# Designing a nanobody against a Microbacteriaceae thioesterase

The target is a thioesterase from Microbacteriaceae, possibly one domain of a larger protein. The nanobody binds, as modelled, to a patch of strands and adjoining loops.

Target sequence: MNSSRRPFATRWNDNDVFGHLNNTVYYTAMDTTITSWLITNGHFDIETSETLAFCVSSSCRFIEPASFPDTLEVVLRAGKVGTTSIVWALDLFRTSDGLQVAAGEFVHVFVGRDTKRPVPIPATLREAVEAELVG

Starting nanobody: EVQLVESGGGLVQAGGSLRLSCAASGRISDDYSMGWFRQAPGKERTFVARIYLSNGIQYYADSVKGRFTISRDNAKNTVYLQMNSLKPEDTAIYYCAARDNSGGYGSEDYWGQGTQVTVSS

A model of the two together, with the target as the first chain:
Amino acid sequence: MNSSRRPFATRWNDNDVFGHLNNTVYYTAMDTTITSWLITNGHFDIETSETLAFCVSSSCRFIEPASFPDTLEVVLRAGKVGTTSIVWALDLFRTSDGLQVAAGEFVHVFVGRDTKRPVPIPATLREAVEAELVG
Amino acid sequence: EVQLVESGGGLVQAGGSLRLSCAASGRISDDYSMGWFRQAPGKERTFVARIYLSNGIQYYADSVKGRFTISRDNAKNTVYLQMNSLKPEDTAIYYCAARDNSGGYGSEDYWGQGTQVTVSS
């Protein structure tokens, strides 16, 4: 299947007292989608990669409510691809009727594992992002 | 400001096919989604299919997955619903809808007048 689109099943306790997904659930869905794409495509190994991606900011615009037992689909795109950073763009849809429920951004800065200082995005990752995720 | 006109409804035997069309007049941008809903007599209007114009992502109600396909013709501002393997339960008035998903505002749906689909057993 397309690795830039990931299903996210909600759980009973994801609803807050108002009967809708707690806003933090959306961030979990987005963060997991980015990390899953990186790992699945061979761009990150938690134990061995020489470069790490640190999230330096994230945001989410809530468009329509969602709640358990909704299933969401998280769609990963890239916005700006800088020298040492990527702006990830994520769109979240409720799959039962296809309504967009949220849109978010995560900014990752790539750093050296030992130095923790910014380094250029690995070339193979940049190529994959530019070929597959820049819309 | 956006007007939607459905066509292609009619009478068809179970197992048959129909193709519905929805022509949009006015300005439809890539920030819109378009879709199909249906309403059987005495029932509430229900979701059938939706397509996002920016990236072509499609969603279907479980009851129509594998049988119905939504598509668009960008050149003509037209959205289609191909309905195959029709069942009597698919009998309904089918409505085209458009929704501006640009955000920051209360979303507003635009609706067509509907087209009748009748599936005989």
């Amino acid at each position: 299947m397309n690795s830039s689109r990931r299903p996210f099943a909600t759980r009973w306790n994801d609803n807050d007292v108002f009967g809708h997904l707690n806003n933090t659930v959306y961030y979990t869905a987005m963060d997991t989608t980015i990390t899953s794409w990186l790992i699945t495509n061979g761009h990150f190994d938690i134990e061995t990669s020489e470069t790490l991606a640190f999230c330096v900011s994230s945001s989410c615009r809530f468009i329509e409510p969602a709640s358990f037992p909704d299933t969401l689909e998280v769609v990963l795109r890239a916005g700006k691809v800088g020298t040492t950073s990527i702006v990830w763009a994520l769109d979240l849809f409720r799959t039962s009727d296809g309504l967009q429920v949220a849109a978010g951004e995560f900014v990752h800065v790539f750093v050296g594992r030992d130095t923790k200082r910014p380094v250029p995005i690995p070339a193979t990752l940049r190529e994959a992002v530019e070929a597959e995720l820049v819309g | 400001e956006v007007q939607l006109v459905e066509s292609g409804g009619g009478l068809v035997q179970a197992g048959g096919s129909l193709r519905l069309s929805c022509a949009a007049s006015g300005r439809i941008s890539d920030d819109y989604s378009m879709g199909w809903f249906r309403q059987a007599p005495g029932k509430e209007r229900t979701f059938v299919a939706r397509i996002y114009l920016s990236n072509g992502i499609q969603y279907y109600a479980d009851s129509v997955k594998g049988r119905f396909t939504i598509s668009r013709d960008n050149a003509k501002n037209t959205v289609y619903l191909q309905m195959n393997s029709l069942k009597p339960e698919d009998t309904a008035i089918y409505y085209c809808a458009a929704r501006d998903n640009s955000g920051g505002y209360g979303s507003e749906d635009y609706w067509g007048q509907g087209t009748q689909v009748t599936v005989s057993s």

Numbering runs sequentially along each chain, without an antibody scheme. Nothing here was measured in a lab: every structure and outcome is a computed prediction. Each trial edits the nanobody and is compared with the working design, the best so far.

## Trial 1: Y52I

Problem: In CDR2, Y52 lies against target F93, G98 and Q100, hydrogen-bonding to the backbone of the latter two. Is Y52I likely to reinforce the interaction?

Solution: Yes, a large gain is predicted, and the edit is kept. I52 retains only target F93, but in CDR3, N101 now hydrogen-bonds to target Q100 and the G103 backbone to target R61. The smaller side chain may let CDR3 settle closer.

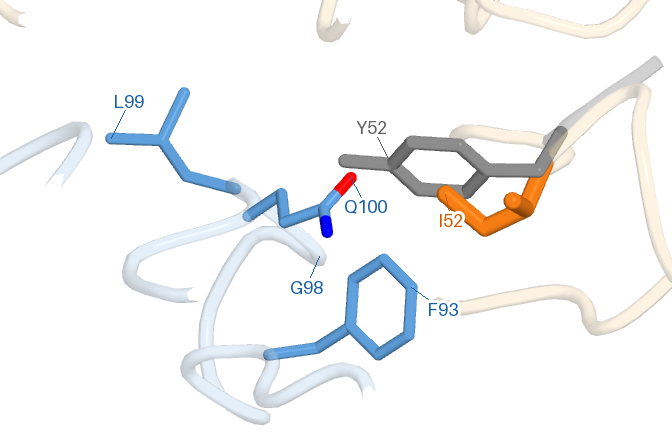
Y52I beside target F93, G98, L99 and Q100, with the old side chain gray, the new one orange and target residues blue. The close-ups each come from a single predicted structure, whose polar contacts are dashed; a bond that most other predictions lack is treated as absent in the text.

## Trial 2: I57T+G104D

Problem: I57 in CDR2 rests against target R5 and V75, while G104 in CDR3 grazes target I63. Does I57T+G104D give tighter, looser or the same predicted binding?

Solution: Much looser. T57 hydrogen-bonds to target R5 but leaves V75, and D104 finds no steady partner. Binder Y59 also loses packing against target E73 and F93. Lost hydrophobic contact may matter, though either edit could be responsible.

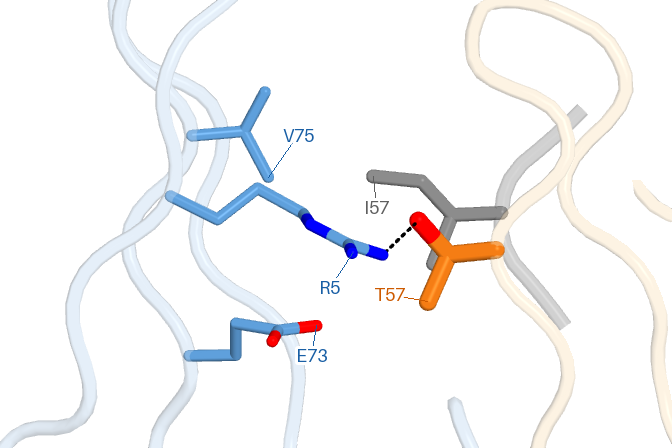
I57T with target R5, E73 and V75.

## Trial 3: R50T

Problem: R50 in CDR2 hydrogen-bonds to the backbone of target D97 and touches G98. Would R50T be a step backward?

Solution: Yes, predicted binding worsens greatly. The nanobody shifts, T50 meets target F93 instead, and binder Y59 loses its hydrogen bond to target E73. Arginine's long reach to the loop probably holds the nanobody in position.

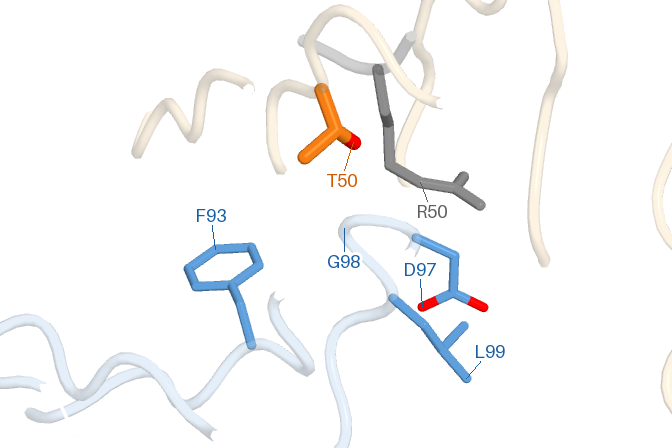
R50T with target F93, D97, G98 and L99.

## Trial 4: N55Y

Problem: N55 in CDR2 only brushes target V75 and F93. Is N55Y likely to strengthen the interaction?

Solution: Yes, it is predicted to, and N55Y joins the working design. Y55 nestles against target M1, S3, V75, R77, D91 and F93, hydrogen-bonding to R77 and D91. A ring with a polar tip seems to suit this hydrophobic patch with charged edges, despite some lost CDR3 contacts.

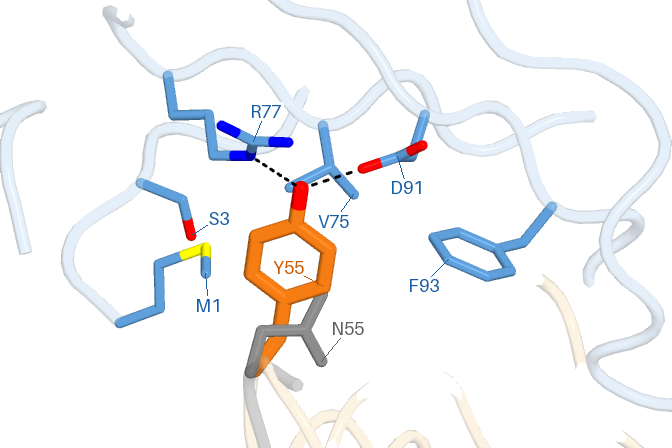
N55Y among target M1, S3, V75, R77, D91 and F93.

## Trial 5: I57V+Y59L

Problem: I57 touches target R5 and V75. Y59, also in CDR2, lies across target E73, F93, T95 and G98 and hydrogen-bonds to E73. What is the verdict on I57V+Y59L: tighter, looser or the same?

Solution: Far looser, by prediction, and the working design stands. The nanobody cannot be placed reliably, so its contacts are unknown. Shrinking both side chains may remove too much contact surface.

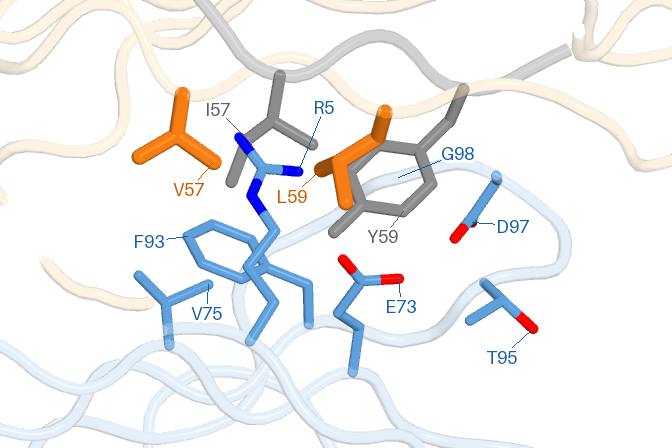
I57V+Y59L with target R5, E73, V75, F93, T95 and G98.

## Trial 6: Y55W+S102Y

Problem: Y55 covers the target patch around V75 and hydrogen-bonds to R77 and D91. S102 in CDR3 skims target R61. Would Y55W+S102Y set the binder back?

Solution: Yes, predicted binding worsens. W55 keeps most of the packing but neither hydrogen bond. Y102 touches target I63 and Q100 and bonds to R61 through its backbone. The missing hydroxyl at 55 is a plausible cause, though the edits are not separated.

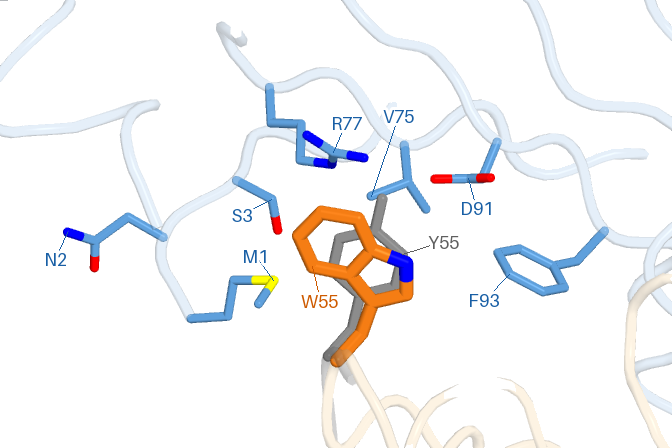
Y55W among target M1, S3, V75, R77, D91 and F93.

## Trial 7: S54R+N101P

Problem: S54 in CDR2 makes a backbone-to-backbone hydrogen bond with target M1, and N101 hydrogen-bonds to target Q100. Is S54R+N101P likely to reinforce the interaction?

Solution: No, it is likely left as is, and neither edit is kept. R54 lies against target M1 and the like-charged R77. P101 gives up target Q100 for I63 and a backbone bond to R61. Gains and losses may cancel.

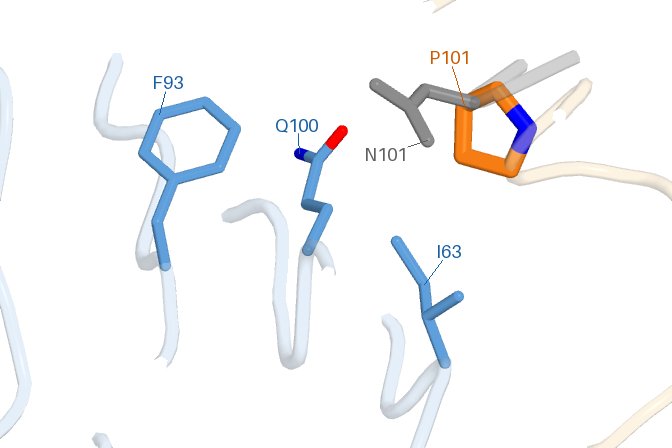
N101P with target I63, F93 and Q100.

## Trial 8: Y59L

Problem: Y59 hydrogen-bonds to target E73 and covers F93, T95 and G98. With Y59L alone, is predicted binding tighter, looser or the same?

Solution: Much looser. L59 still touches target E73, F93 and G98, but loses T95 and the hydrogen bond. Binder Y55 also slips off target S3 and V75. Hydrophobicity alone appears insufficient at 59, and this edit could account for trial 5.

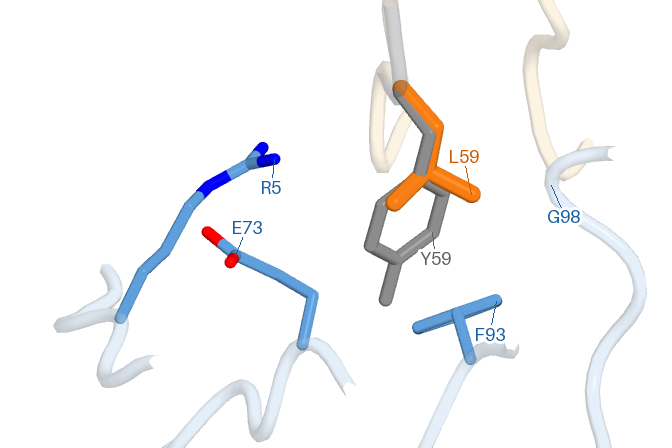
Y59L with target R5, E73, F93 and G98, the old binder laid onto the new pose.

## Trial 9: Y59K

Problem: Y59 hydrogen-bonds to the acidic target E73, and lysine carries a positive charge. Would Y59K be a step backward?

Solution: Yes, a large predicted one, with no dependable placement of the nanobody. Lysine could in principle pair with glutamate, but it lacks a broad ring. With leucine also losing, the position seems to need flat packing and hydrogen bonding together.

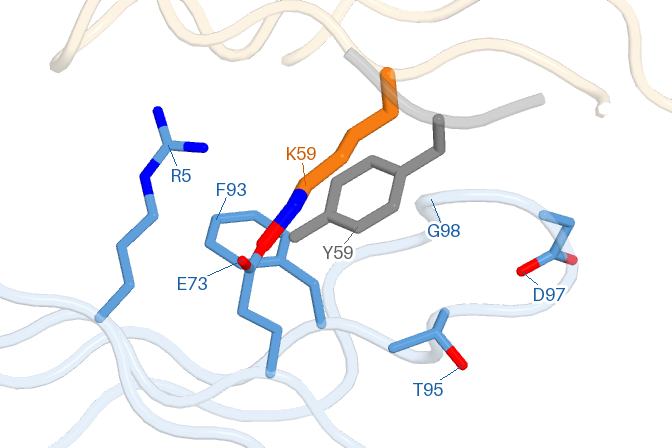
Y59K with target R5, E73, F93, T95, D97 and G98.

## Trial 10: S29T

Problem: S29 in CDR1 has no lasting contact with the target. Is S29T likely to reinforce the interaction?

Solution: No, predicted binding stays about level, and S29 remains. T29 finds no partner either, so its extra methyl group probably has nothing to act on.

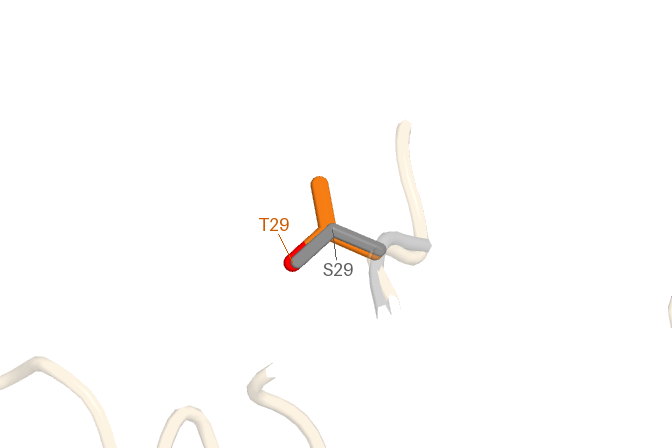
S29T, with no target residue close enough to draw.

## Trial 11: R99W+G103W

Problem: In CDR3, R99 forms a salt bridge with target E64 and touches L99, while the G103 backbone hydrogen-bonds to target R61. Does R99W+G103W tighten binding, loosen it or leave it the same?

Solution: It loosens predicted binding greatly, and no trustworthy arrangement emerges. Tryptophan cannot form the salt bridge, and bulk at 103 may crowd the loop. Either change could be the cause.

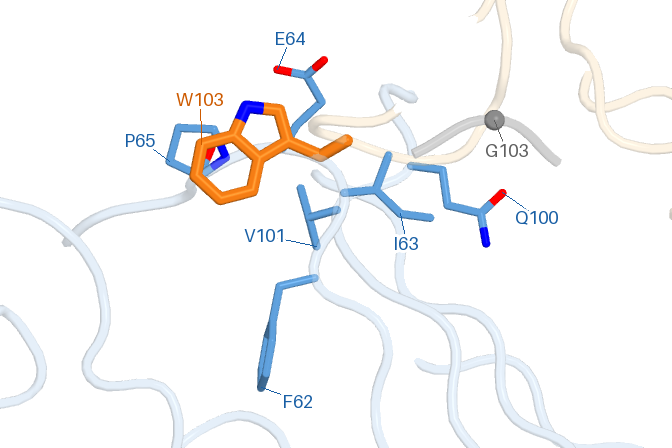
G103W near target F62, I63, E64, P65 and Q100, the variant laid onto the earlier design's pose.

## Trial 12: S107A

Problem: S107 in CDR3 makes only glancing contact with target E64. Would S107A be a step backward?

Solution: No, the prediction is more like standing still, and the edit is not adopted. A107 touches target E64 just as lightly, suggesting that the serine hydroxyl contributes little.

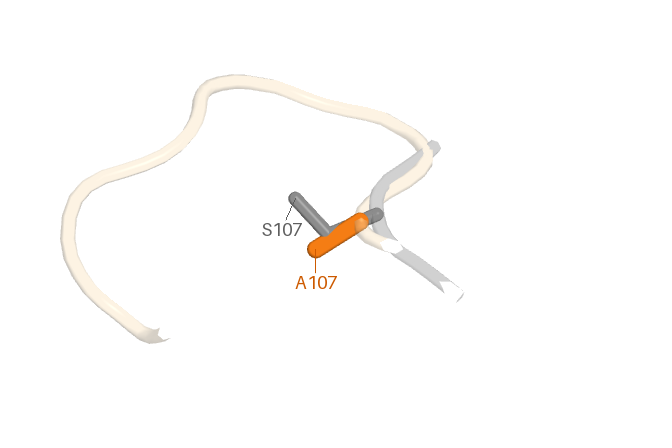
S107A, with no target residue near enough to be shown.

## Trial 13: Y55L+S107D

Problem: Y55 reaches from target M1 and S3 across V75 and F93, hydrogen-bonding to R77 and D91. S107 grazes target E64. Is Y55L+S107D likely to reinforce the interaction?

Solution: No, it likely undermines it. L55 keeps only target V75, R77 and F93, without hydrogen bonds. D107 has no steady contact and may be repelled by target E64. The loss fits a preference for tyrosine at 55, though the aspartate may share the blame.

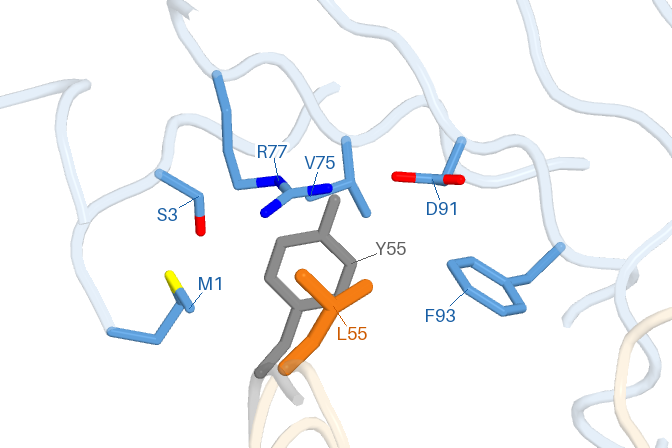
Y55L among target M1, S3, V75, R77, D91 and F93.

## Trial 14: S54R+S107A

Problem: The S54 backbone bonds to target M1, and S107 brushes target E64. What is the verdict on S54R+S107A: tighter, looser or the same?

Solution: Tighter, as predicted, and both edits enter the working design. R54 lies against target M1 and R77, while A107 still just brushes E64. Elsewhere, binder R50 gains target L99, and the N101 and S102 backbones bond to target R61.

S107A alone changed little, which hints at R54, but that edit is never tested singly. Its like charge beside target R77 makes the gain hard to explain from local contacts.

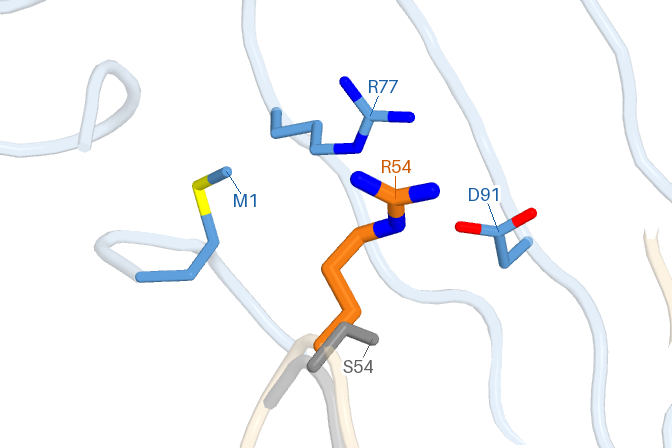
S54R with target M1, R77 and D91.

## Trial 15: G104F

Problem: G104 lightly touches target R61, F62 and I63. Would G104F set the binder back?

Solution: No, predicted binding holds about steady, and glycine stays. F104 leans against target R61. There seems to be room for a ring here, but little reward.

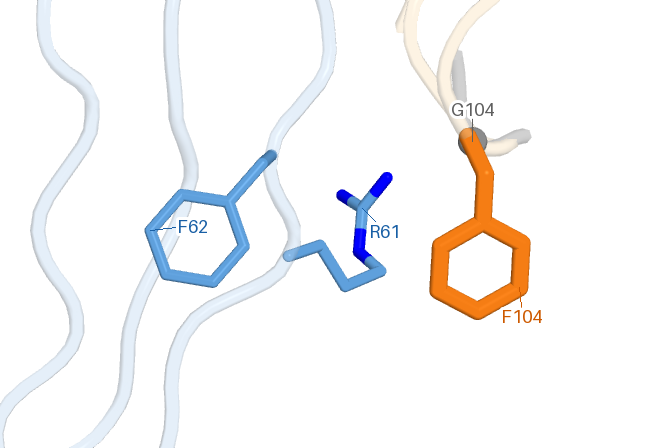
G104F with target R61 and F62.

## Trial 16: I57W+G106Y

Problem: I57 rests against target R5 and V75, and G106 in CDR3 skims target I63 and E64. Is I57W+G106Y likely to strengthen the interaction?

Solution: No, a large loss is predicted. W57 keeps the same partners, and Y106 adds contact with target E64 and P65 and a backbone bond to I63. However, binder Y59 loses target F93 and its hydrogen bond to E73. Either bulky replacement may have dislodged it.

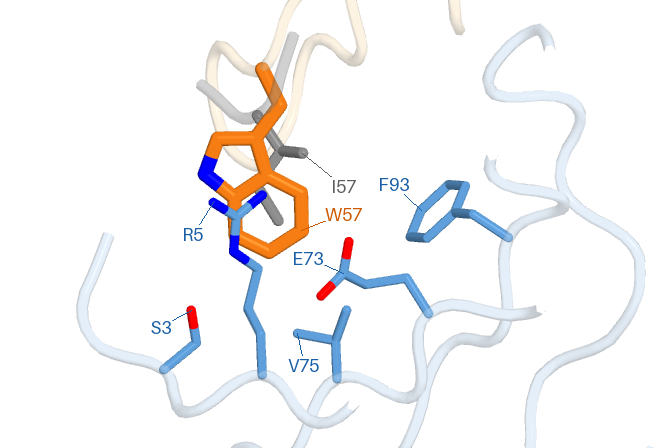
I57W with target S3, R5, E73, V75 and F93.

## Trial 17: Y55N+Y105S

Problem: Y55 covers the target patch around V75 and hydrogen-bonds to R77 and D91. Y105 in CDR3 pairs backbone to backbone with target F62. Is predicted binding with Y55N+Y105S tighter, looser or the same?

Solution: Looser, so neither edit is kept. N55 hardly reaches target V75 and F93, and the S105 backbone bonds to target E64 instead of F62. Undoing the gain of trial 4 probably contributes, while the effect of Y105S is unresolved.

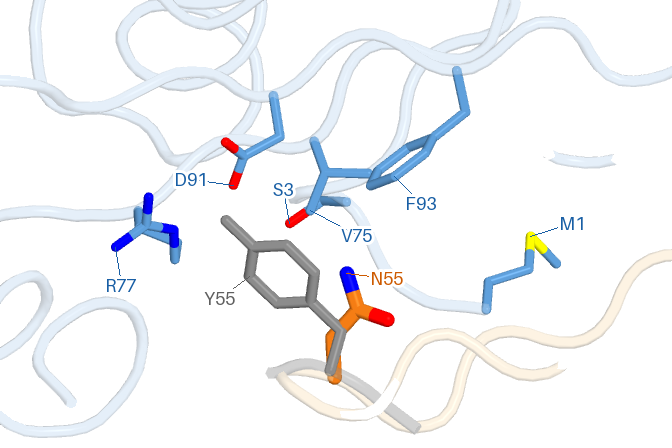
Y55N among target M1, S3, V75, R77, D91 and F93.

## The resulting design

The best design is that of trial 14, carrying Y52I+S54R+N55Y+S107A. It is predicted to bind far better than the start, with a confidently modelled interface.

Final nanobody: EVQLVESGGGLVQAGGSLRLSCAASGRISDDYSMGWFRQAPGKERTFVARIILRYGIQYYADSVKGRFTISRDNAKNTVYLQMNSLKPEDTAIYYCAARDNSGGYGAEDYWGQGTQVTVSS

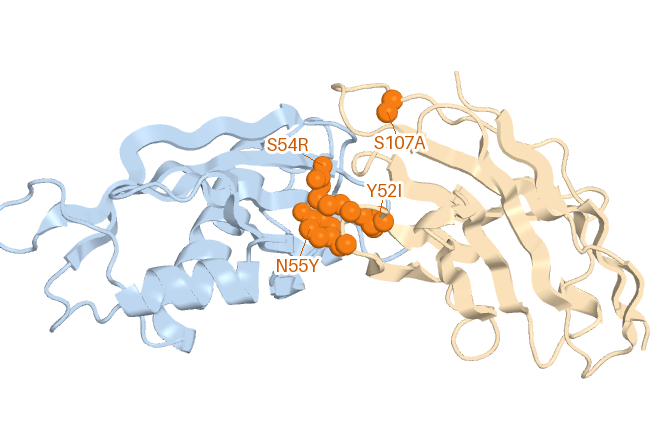
The whole final complex, target pale blue and binder pale orange, with side chains that differ from the start as orange spheres.

## What this target wants from a binder

The predictions favor a CDR2 built around target F93. Tyrosines at binder positions 55 and 59 combine ring packing with hydrogen bonds, Y55 to target R77 and D91 and Y59 to target E73. Position 52 does better with a compact isoleucine than with tyrosine, and position 50 favors a long arginine that reaches the target D97 backbone. Isoleucine at 57 appears to suit target R5 and V75, although its replacements all came with other edits. R54 is favored in combination with A107.

In CDR3, the favored design keeps the salt bridge from R99 to target E64 and uses backbone hydrogen bonds, from positions 101 to 103 to target R61 and from 105 to target F62. S29T, G104F and S107A each make little predicted difference alone.

The predictions argue against shortening R50 or replacing either CDR2 tyrosine. On the weaker evidence of paired edits, they also discourage aspartate at 104 or 107 and large aromatics at 57, 99, 103 or 106. New contacts seem to be worth little when they disturb Y59.